# A nanobody against the helix and loop of a BON domain

The surface covered by this nanobody is a lysine-rich helical face, together with an adjoining loop and strand residues. It belongs to a BON domain-containing protein from a Bryobacteraceae bacterium. All structures and effects described here come from computation, and none from experiment.

Target sequence: MRSLTVLLLGAALSTGVAAQSSDDGRITDEVRRRLAGDPDVKCGACEVDTVNGIVTIRGTVDKEKFRAKAEKLAKKVKGVKGITNELKVKNPL

Starting nanobody: QVQLQESGGGLVQAGGSLRLSCAASGSISDSDSPTWYRQAPGKQREWVATMNDEGDIRYASSVEGRFTLSRDNAKNTVYLQMNSLKPEDTAVYYCNLLTDYATYWGQGTQVTVSS

The two are predicted to dock like this:
Amino acid sequence: MRSLTVLLLGAALSTGVAAQSSDDGRITDEVRRRLAGDPDVKCGACEVDTVNGIVTIRGTVDKEKFRAKAEKLAKKVKGVKGITNELKVKNPL
Amino acid sequence: QVQLQESGGGLVQAGGSLRLSCAASGSISDSDSPTWYRQAPGKQREWVATMNDEGDIRYASSVEGRFTLSRDNAKNTVYLQMNSLKPEDTAVYYCNLLTDYATYWGQGTQVTVSS
């Protein structure tokens, strides 16, 4: 199976002064709550960042279907325009 | 496991219209979430339009009012109607389908808008 590469070159941790919309904080909080509270995804330690409605999710999940579920949960949050899903799968397939 | 094939791209003059299709090899349902992305030469891929599993449709501000995302589950096909095309819409357009199990990508279709 060929993965399409969705890599941002030169990922800067924190401190990046990206312009953020007034809604990004709410989006981050709501996505984080949904990911942490889901019995399959269980992503309380996952990193969630939002810039202008584009949500980036980082962390580890057990299966590809849980990685997909995390993205579906995030897309339910009002104001989410797109997802950059950087979750890793601990047990692929 | 699911294969996606885009079609409908081509060369069109500014102000014109194109309809992109993304045919899936298997059944698609209302719980599947299609997204269109595009990538111009030398630029990063950008999000264009998405439908979540509750039927909410969202568009990038650069295309809102001009592009319409839809789907026909009976035909296993997702569409992107593109009206009032501009040269800056020139890109390879990719279909993405998020299912309950995985995310799948098409190979892309070229759209070129001449001035």

Numbering is sequential along each chain and follows no antibody scheme. Substitutions are always in the nanobody. Each candidate is built on and compared with the template, the best design up to that point.

Initially, the nanobody's CDR1 and CDR2 loops gather around target K72, K75 and K76. CDR3 lies along the helix, and framework residue W47 covers target I54, K81 and G82.

## CDR1 and CDR2 around the lysines

The first candidate is S33D/N52H/Y101D. S33 hydrogen-bonds to target K75, N52 lies against that lysine and bonds to its backbone, and Y101 grazes target E64, K65 and A68. Predicted affinity decreases sharply. No reliable binding mode emerges, so the loss cannot be traced to one substitution.

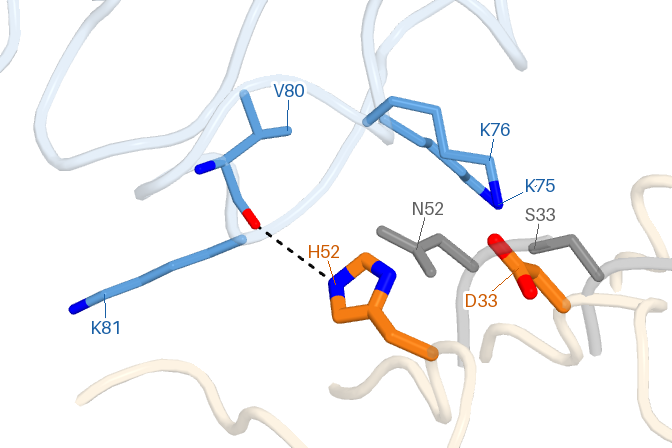
N52H and S33D near target K75, K76, V80 and K81, with old side chains gray, new ones orange and target residues blue. In every panel, a dashed line is a polar contact in that particular model; some don't hold up in repeat predictions, and the text doesn't count them.

N52H/R58K/Y101D repeats two of those substitutions and also replaces R58, which touches target V80 and hydrogen-bonds to the backbone of K75, V77 and V80. This candidate is expected to be a stronger binder and becomes the template. H52 rests against target K75 and bonds to the K81 backbone, K58 lies along K81, and D101 forms a backbone-to-backbone hydrogen bond with K65.

Elsewhere, T103 gains hydrogen bonds to target R67 and the E64 backbone, while T35 and T50 lose theirs to K75 and W47 loses its bond to K81. The gain may come from this overall reseating.

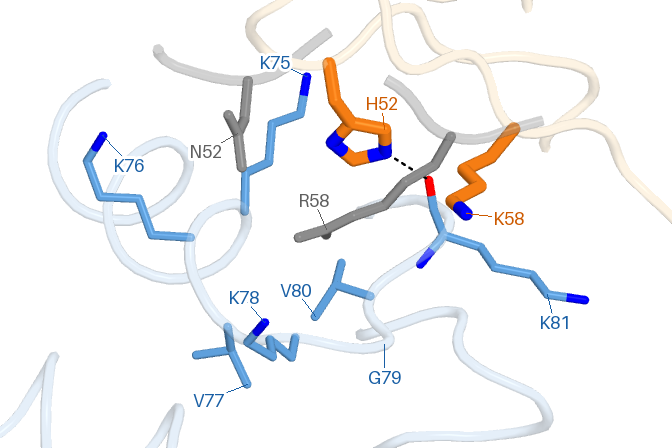
R58K and N52H beside the target segment from K75 to K81.

D53F replaces an aspartate that has no persistent target contact in this template. The predicted effect is negative. Although F53 leans against target K72 and K75, a ring may suit this positive patch less well than a carboxylate.

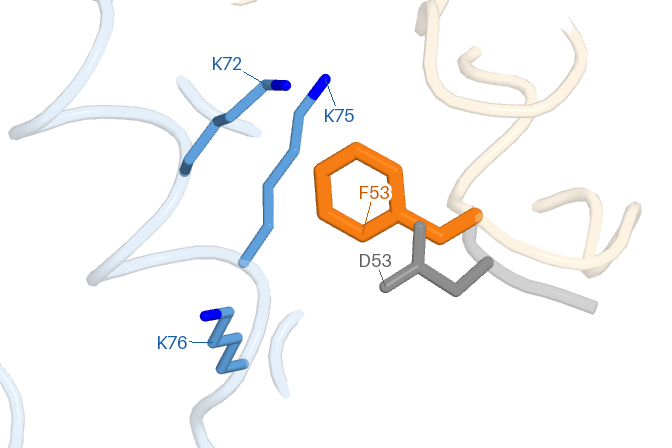
D53F with target K72, K75 and K76.

T35S removes a methyl group from a residue that only brushes target K75. It is predicted to boost binding greatly, and the template now includes it. S35 has no lasting contact with the target, so contacts do not explain the gain. Perhaps the smaller side chain lets its neighbors settle.

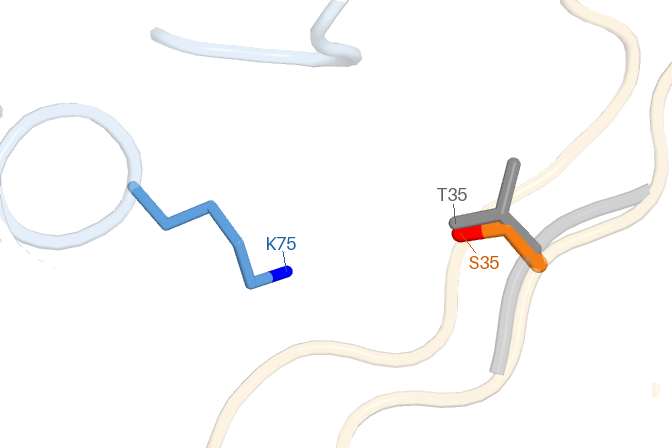
T35S near target K75.

## The flanks of the interface

D53N/Y59S/A102H alters two residues in faint contact, D53 with target K76 and Y59 with target K81, as well as A102, which sits against target E64. The result is expected to be a much weaker binder, and its placement is uncertain. Lost charge at 53 or added bulk at 102 could contribute.

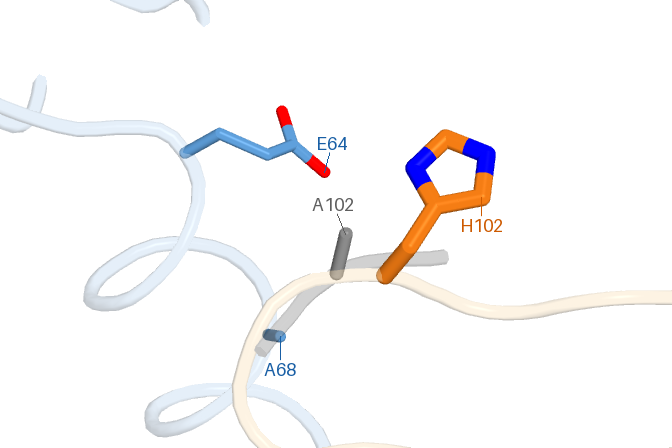
A102H beside target E64 and A68.

In P34A/H52N/T103S, P34 has no regular target contact, H52 bridges target K75 and K81, and T103 bonds to target E64 and R67. Predicted affinity decreases steeply. The complex cannot be modelled reliably, and altered loop shape is only one possible cause.

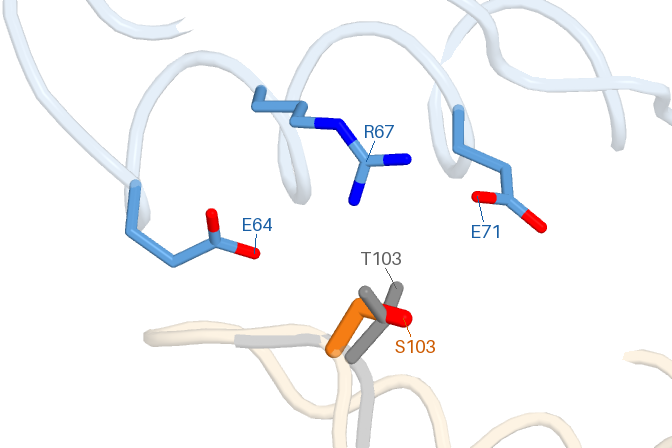
T103S with target E64, R67 and E71.

## The center of the helix

S33H/D100L replaces both the serine bonded to target K75 and the aspartate that forms a salt bridge with target K72. The predicted effect is strongly negative, with no clear docking arrangement. Removing two lysine partners at once is a plausible reason.

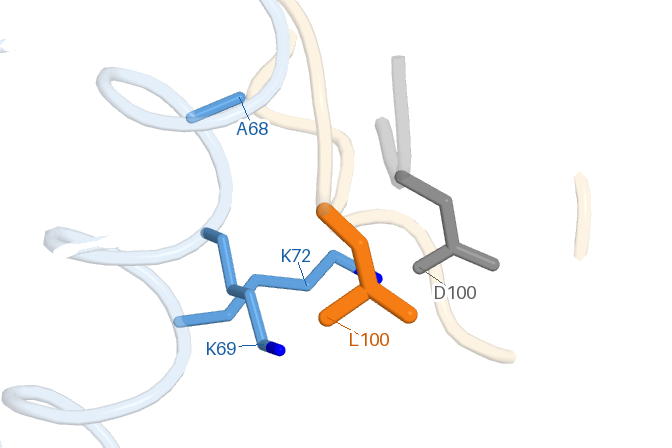
D100L near target A68, K69 and K72, with the variant laid onto the earlier design's pose.

T50E/T99E/D100I also changes the salt-bridging aspartate, along with two threonines: T50 skims target K75, K81 and G82, and T99 skims A68 and K72. It is predicted to diminish binding severely, and no dependable complex results. Extra negative charge nearby apparently does not make up for the combined changes.

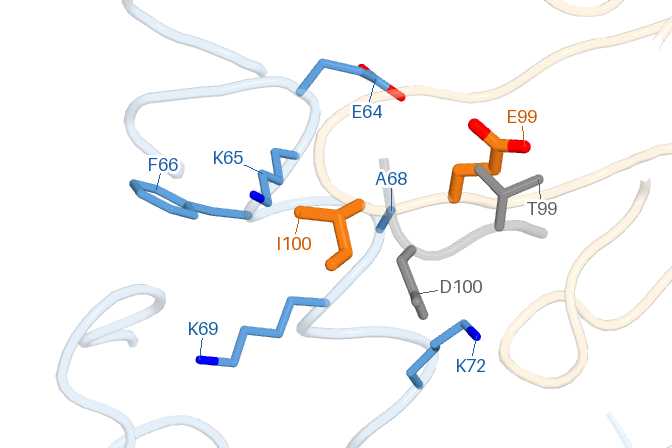
D100I and T99E near target K65, A68, K69 and K72, with the variant overlaid on the earlier design's pose.

## The target loop and the helix beside it

H52N/K58Y/A102G changes two residues that touch target K81, plus the alanine against target E64. Predicted affinity decreases greatly, and the binding mode is unresolved. This second setback involving H52N suggests that histidine is useful, but the reversal is never tested alone.

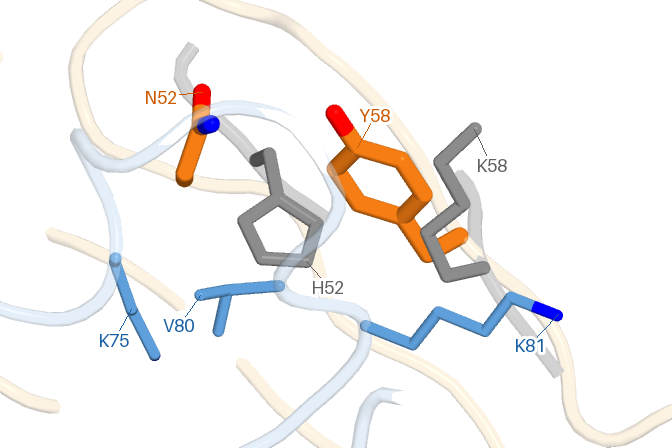
K58Y and H52N with target K75, V80 and K81.

S33D/T50V/L98Q alters the K75 hydrogen bond at 33, the light contact at 50, and a leucine nestled among target A68, E71, K72 and K75. This candidate is expected to be a far weaker binder and finds no settled position. Glutamine may be a poor match for the alanine and side-chain carbons that leucine covers, though its role is not isolated.

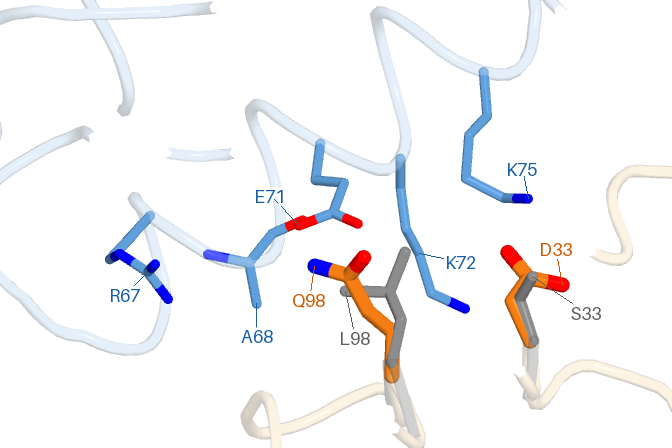
L98Q and S33D near target A68, E71, K72 and K75, with the variant placed on the earlier design's pose.

D100P/D101F replaces the partner of target K72 and its neighbor, which now only grazes target E64, K65 and A68. The predicted effect is large and negative, leaving no trustworthy model. Proline cannot form the salt bridge and may also distort CDR3.

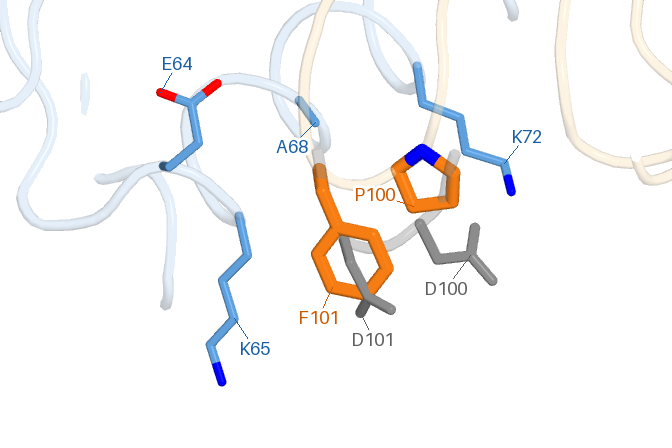
D100P and D101F beside target E64, K65, A68 and K72.

K58R restores the original arginine where lysine lies along target K81. Predicted affinity is essentially unchanged, and the template keeps lysine. Arginine makes the same contact, suggesting that either long, basic side chain serves.

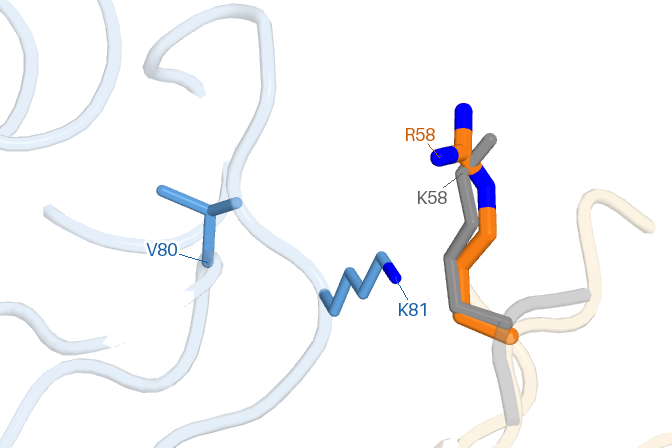
K58R with target V80 and K81.

## CDR1 and CDR3 along the helix

S33T/T99I changes the serine bonded to target K75 and the threonine lightly touching target A68 and K72. The pair is predicted to diminish binding greatly, and the nanobody's position becomes uncertain. Threonine retains a hydroxyl, so its extra methyl group or the isoleucine at 99 may be responsible.

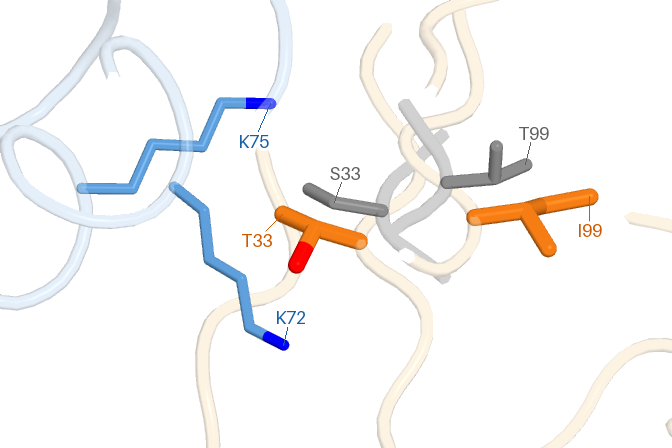
S33T and T99I near target K72 and K75.

Y59Q/D101L concerns two marginal contacts, Y59 with target K81 and D101 with target E64, K65 and A68. The predicted effect is neutral, and the template stands. Q59 makes no consistent contact, while L101 bonds to target K65 backbone to backbone. That bond needs no particular side chain, which may explain the tolerance.

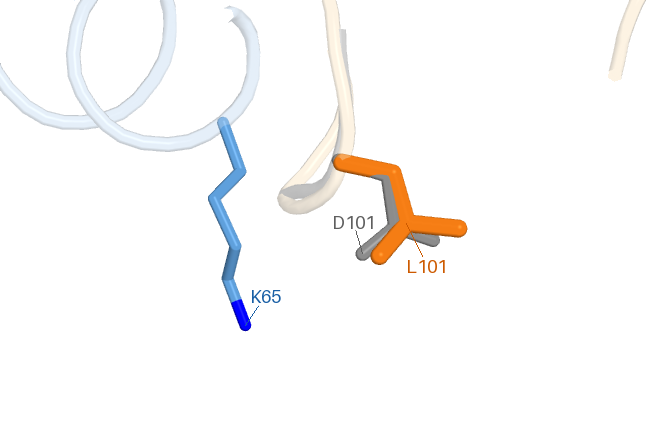
D101L beside target K65.

S33I changes only the serine that hydrogen-bonds to target K75. Predicted affinity decreases sharply. Isoleucine still touches the lysine but cannot accept its hydrogen bond. Since every candidate altering 33 fares badly, even with threonine, both small size and a hydroxyl probably matter.

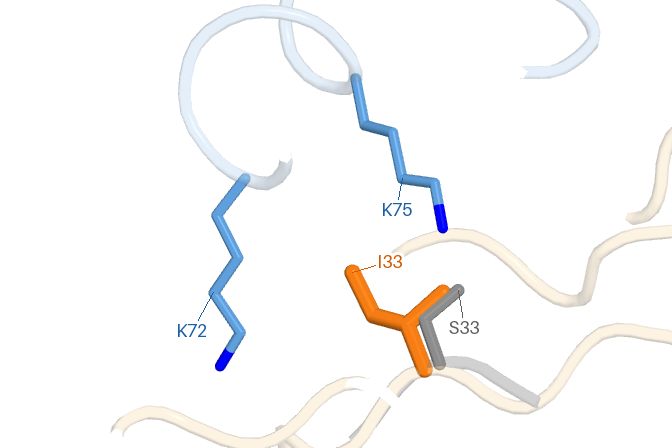
S33I with target K72 and K75.

T99Y/D101E/T103N enlarges two residues in light contact with the helix and replaces the threonine bonded to target E64 and R67. It is expected to be a much weaker binder. Crowding is conceivable, but without a credible complex the cause remains open.

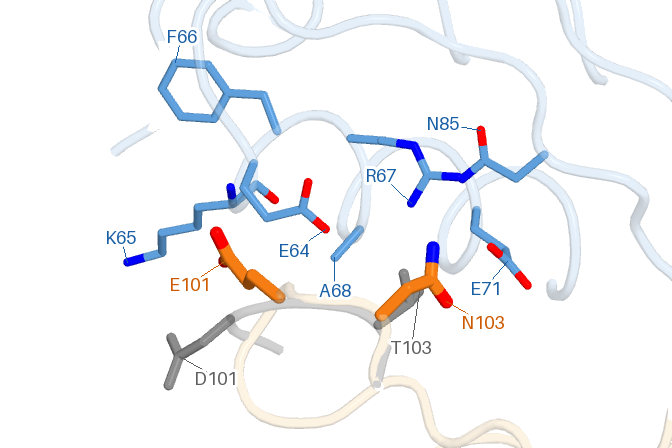
T103N and D101E near target E64, K65, R67 and E71, with the variant superimposed on the earlier design's pose.

D100Q exchanges the aspartate paired with target K72 for a neutral polar residue. The predicted effect is strongly negative. Q100 only skims target K65, A68 and K72, and the salt bridge is gone. This single substitution suggests that charge matters here, consistent with the leucine, isoleucine and proline candidates.

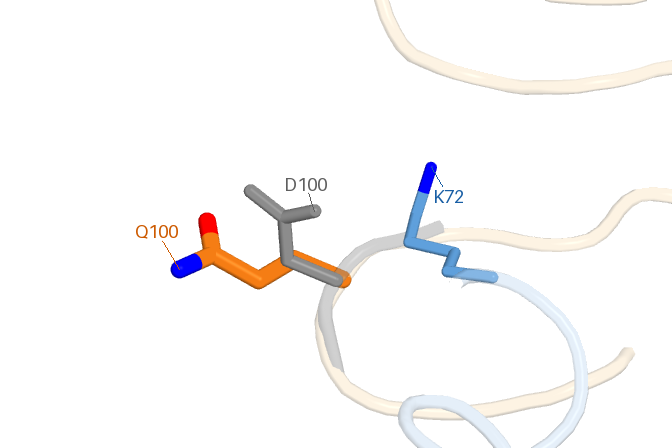
D100Q beside target K72.

T50S/T103S trims two threonines, one brushing target K75, K81 and G82, the other bonded to target E64 and R67. Predicted affinity increases, and this candidate becomes the template. Both serines touch the target only lightly, the hydrogen bonds at 103 disappear, and L98 loses contact with K75.

However, H52 now also rests against target V80 and K81, and D53 forms a salt bridge with target K76. The smaller residues may let CDR2 seat more closely, although neither can be credited alone. T103S is evidently tolerable in this setting, despite the earlier result for P34A/H52N/T103S.

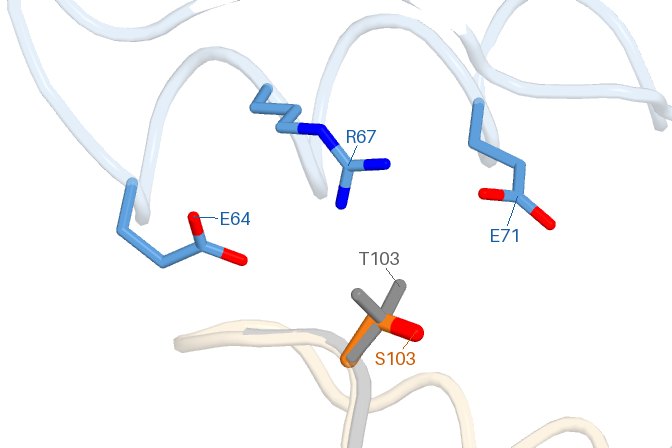
T103S near target E64, R67 and E71.

## The resulting interface

The best design carries T35S/T50S/N52H/R58K/Y101D/T103S. It is expected to be a much stronger binder than the starting nanobody, and its interface is modelled with confidence.

Final nanobody: QVQLQESGGGLVQAGGSLRLSCAASGSISDSDSPSWYRQAPGKQREWVASMHDEGDIKYASSVEGRFTLSRDNAKNTVYLQMNSLKPEDTAVYYCNLLTDDASYWGQGTQVTVSS

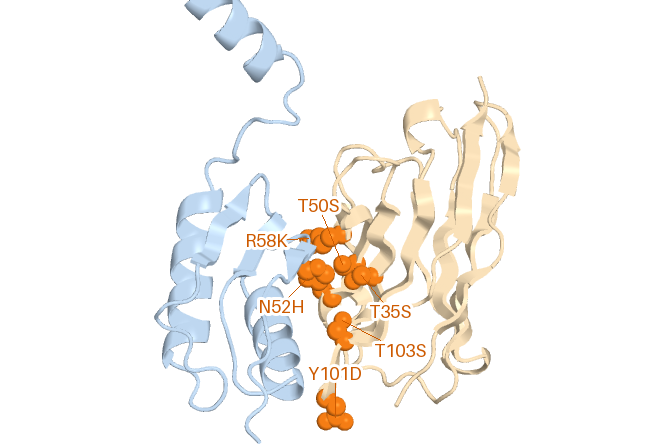
The whole final complex, with the target pale blue, the nanobody pale orange and side chains that differ from the start as orange spheres.

## What the target wants

The predictions favor precisely placed partners for the target's lysines. The clearest are serine at nanobody position 33 for K75 and aspartate at 100 for K72. Aspartate at 53 pairs with K76, and the backbone of S31 also bonds to K72.

Around these polar contacts, the favored design places L98 against target A68, E71 and K72, and A102 against E64. H52 spans target K75, V80 and K81, while lysine or arginine at 58 lies along K81. From the framework, W47 covers target I54, K81 and G82, and Y37 bonds to the I83 backbone. Support for these residues comes mainly from modelled contacts and combined substitutions.

Small side chains are favored at the margins: serine at 35, and serines at 50 and 103 as a pair. Positions 59 and 101 accept some variation. The predictions argue against enlarging residue 33, removing the charge at 100, or trading the aspartate at 53 for an aromatic ring.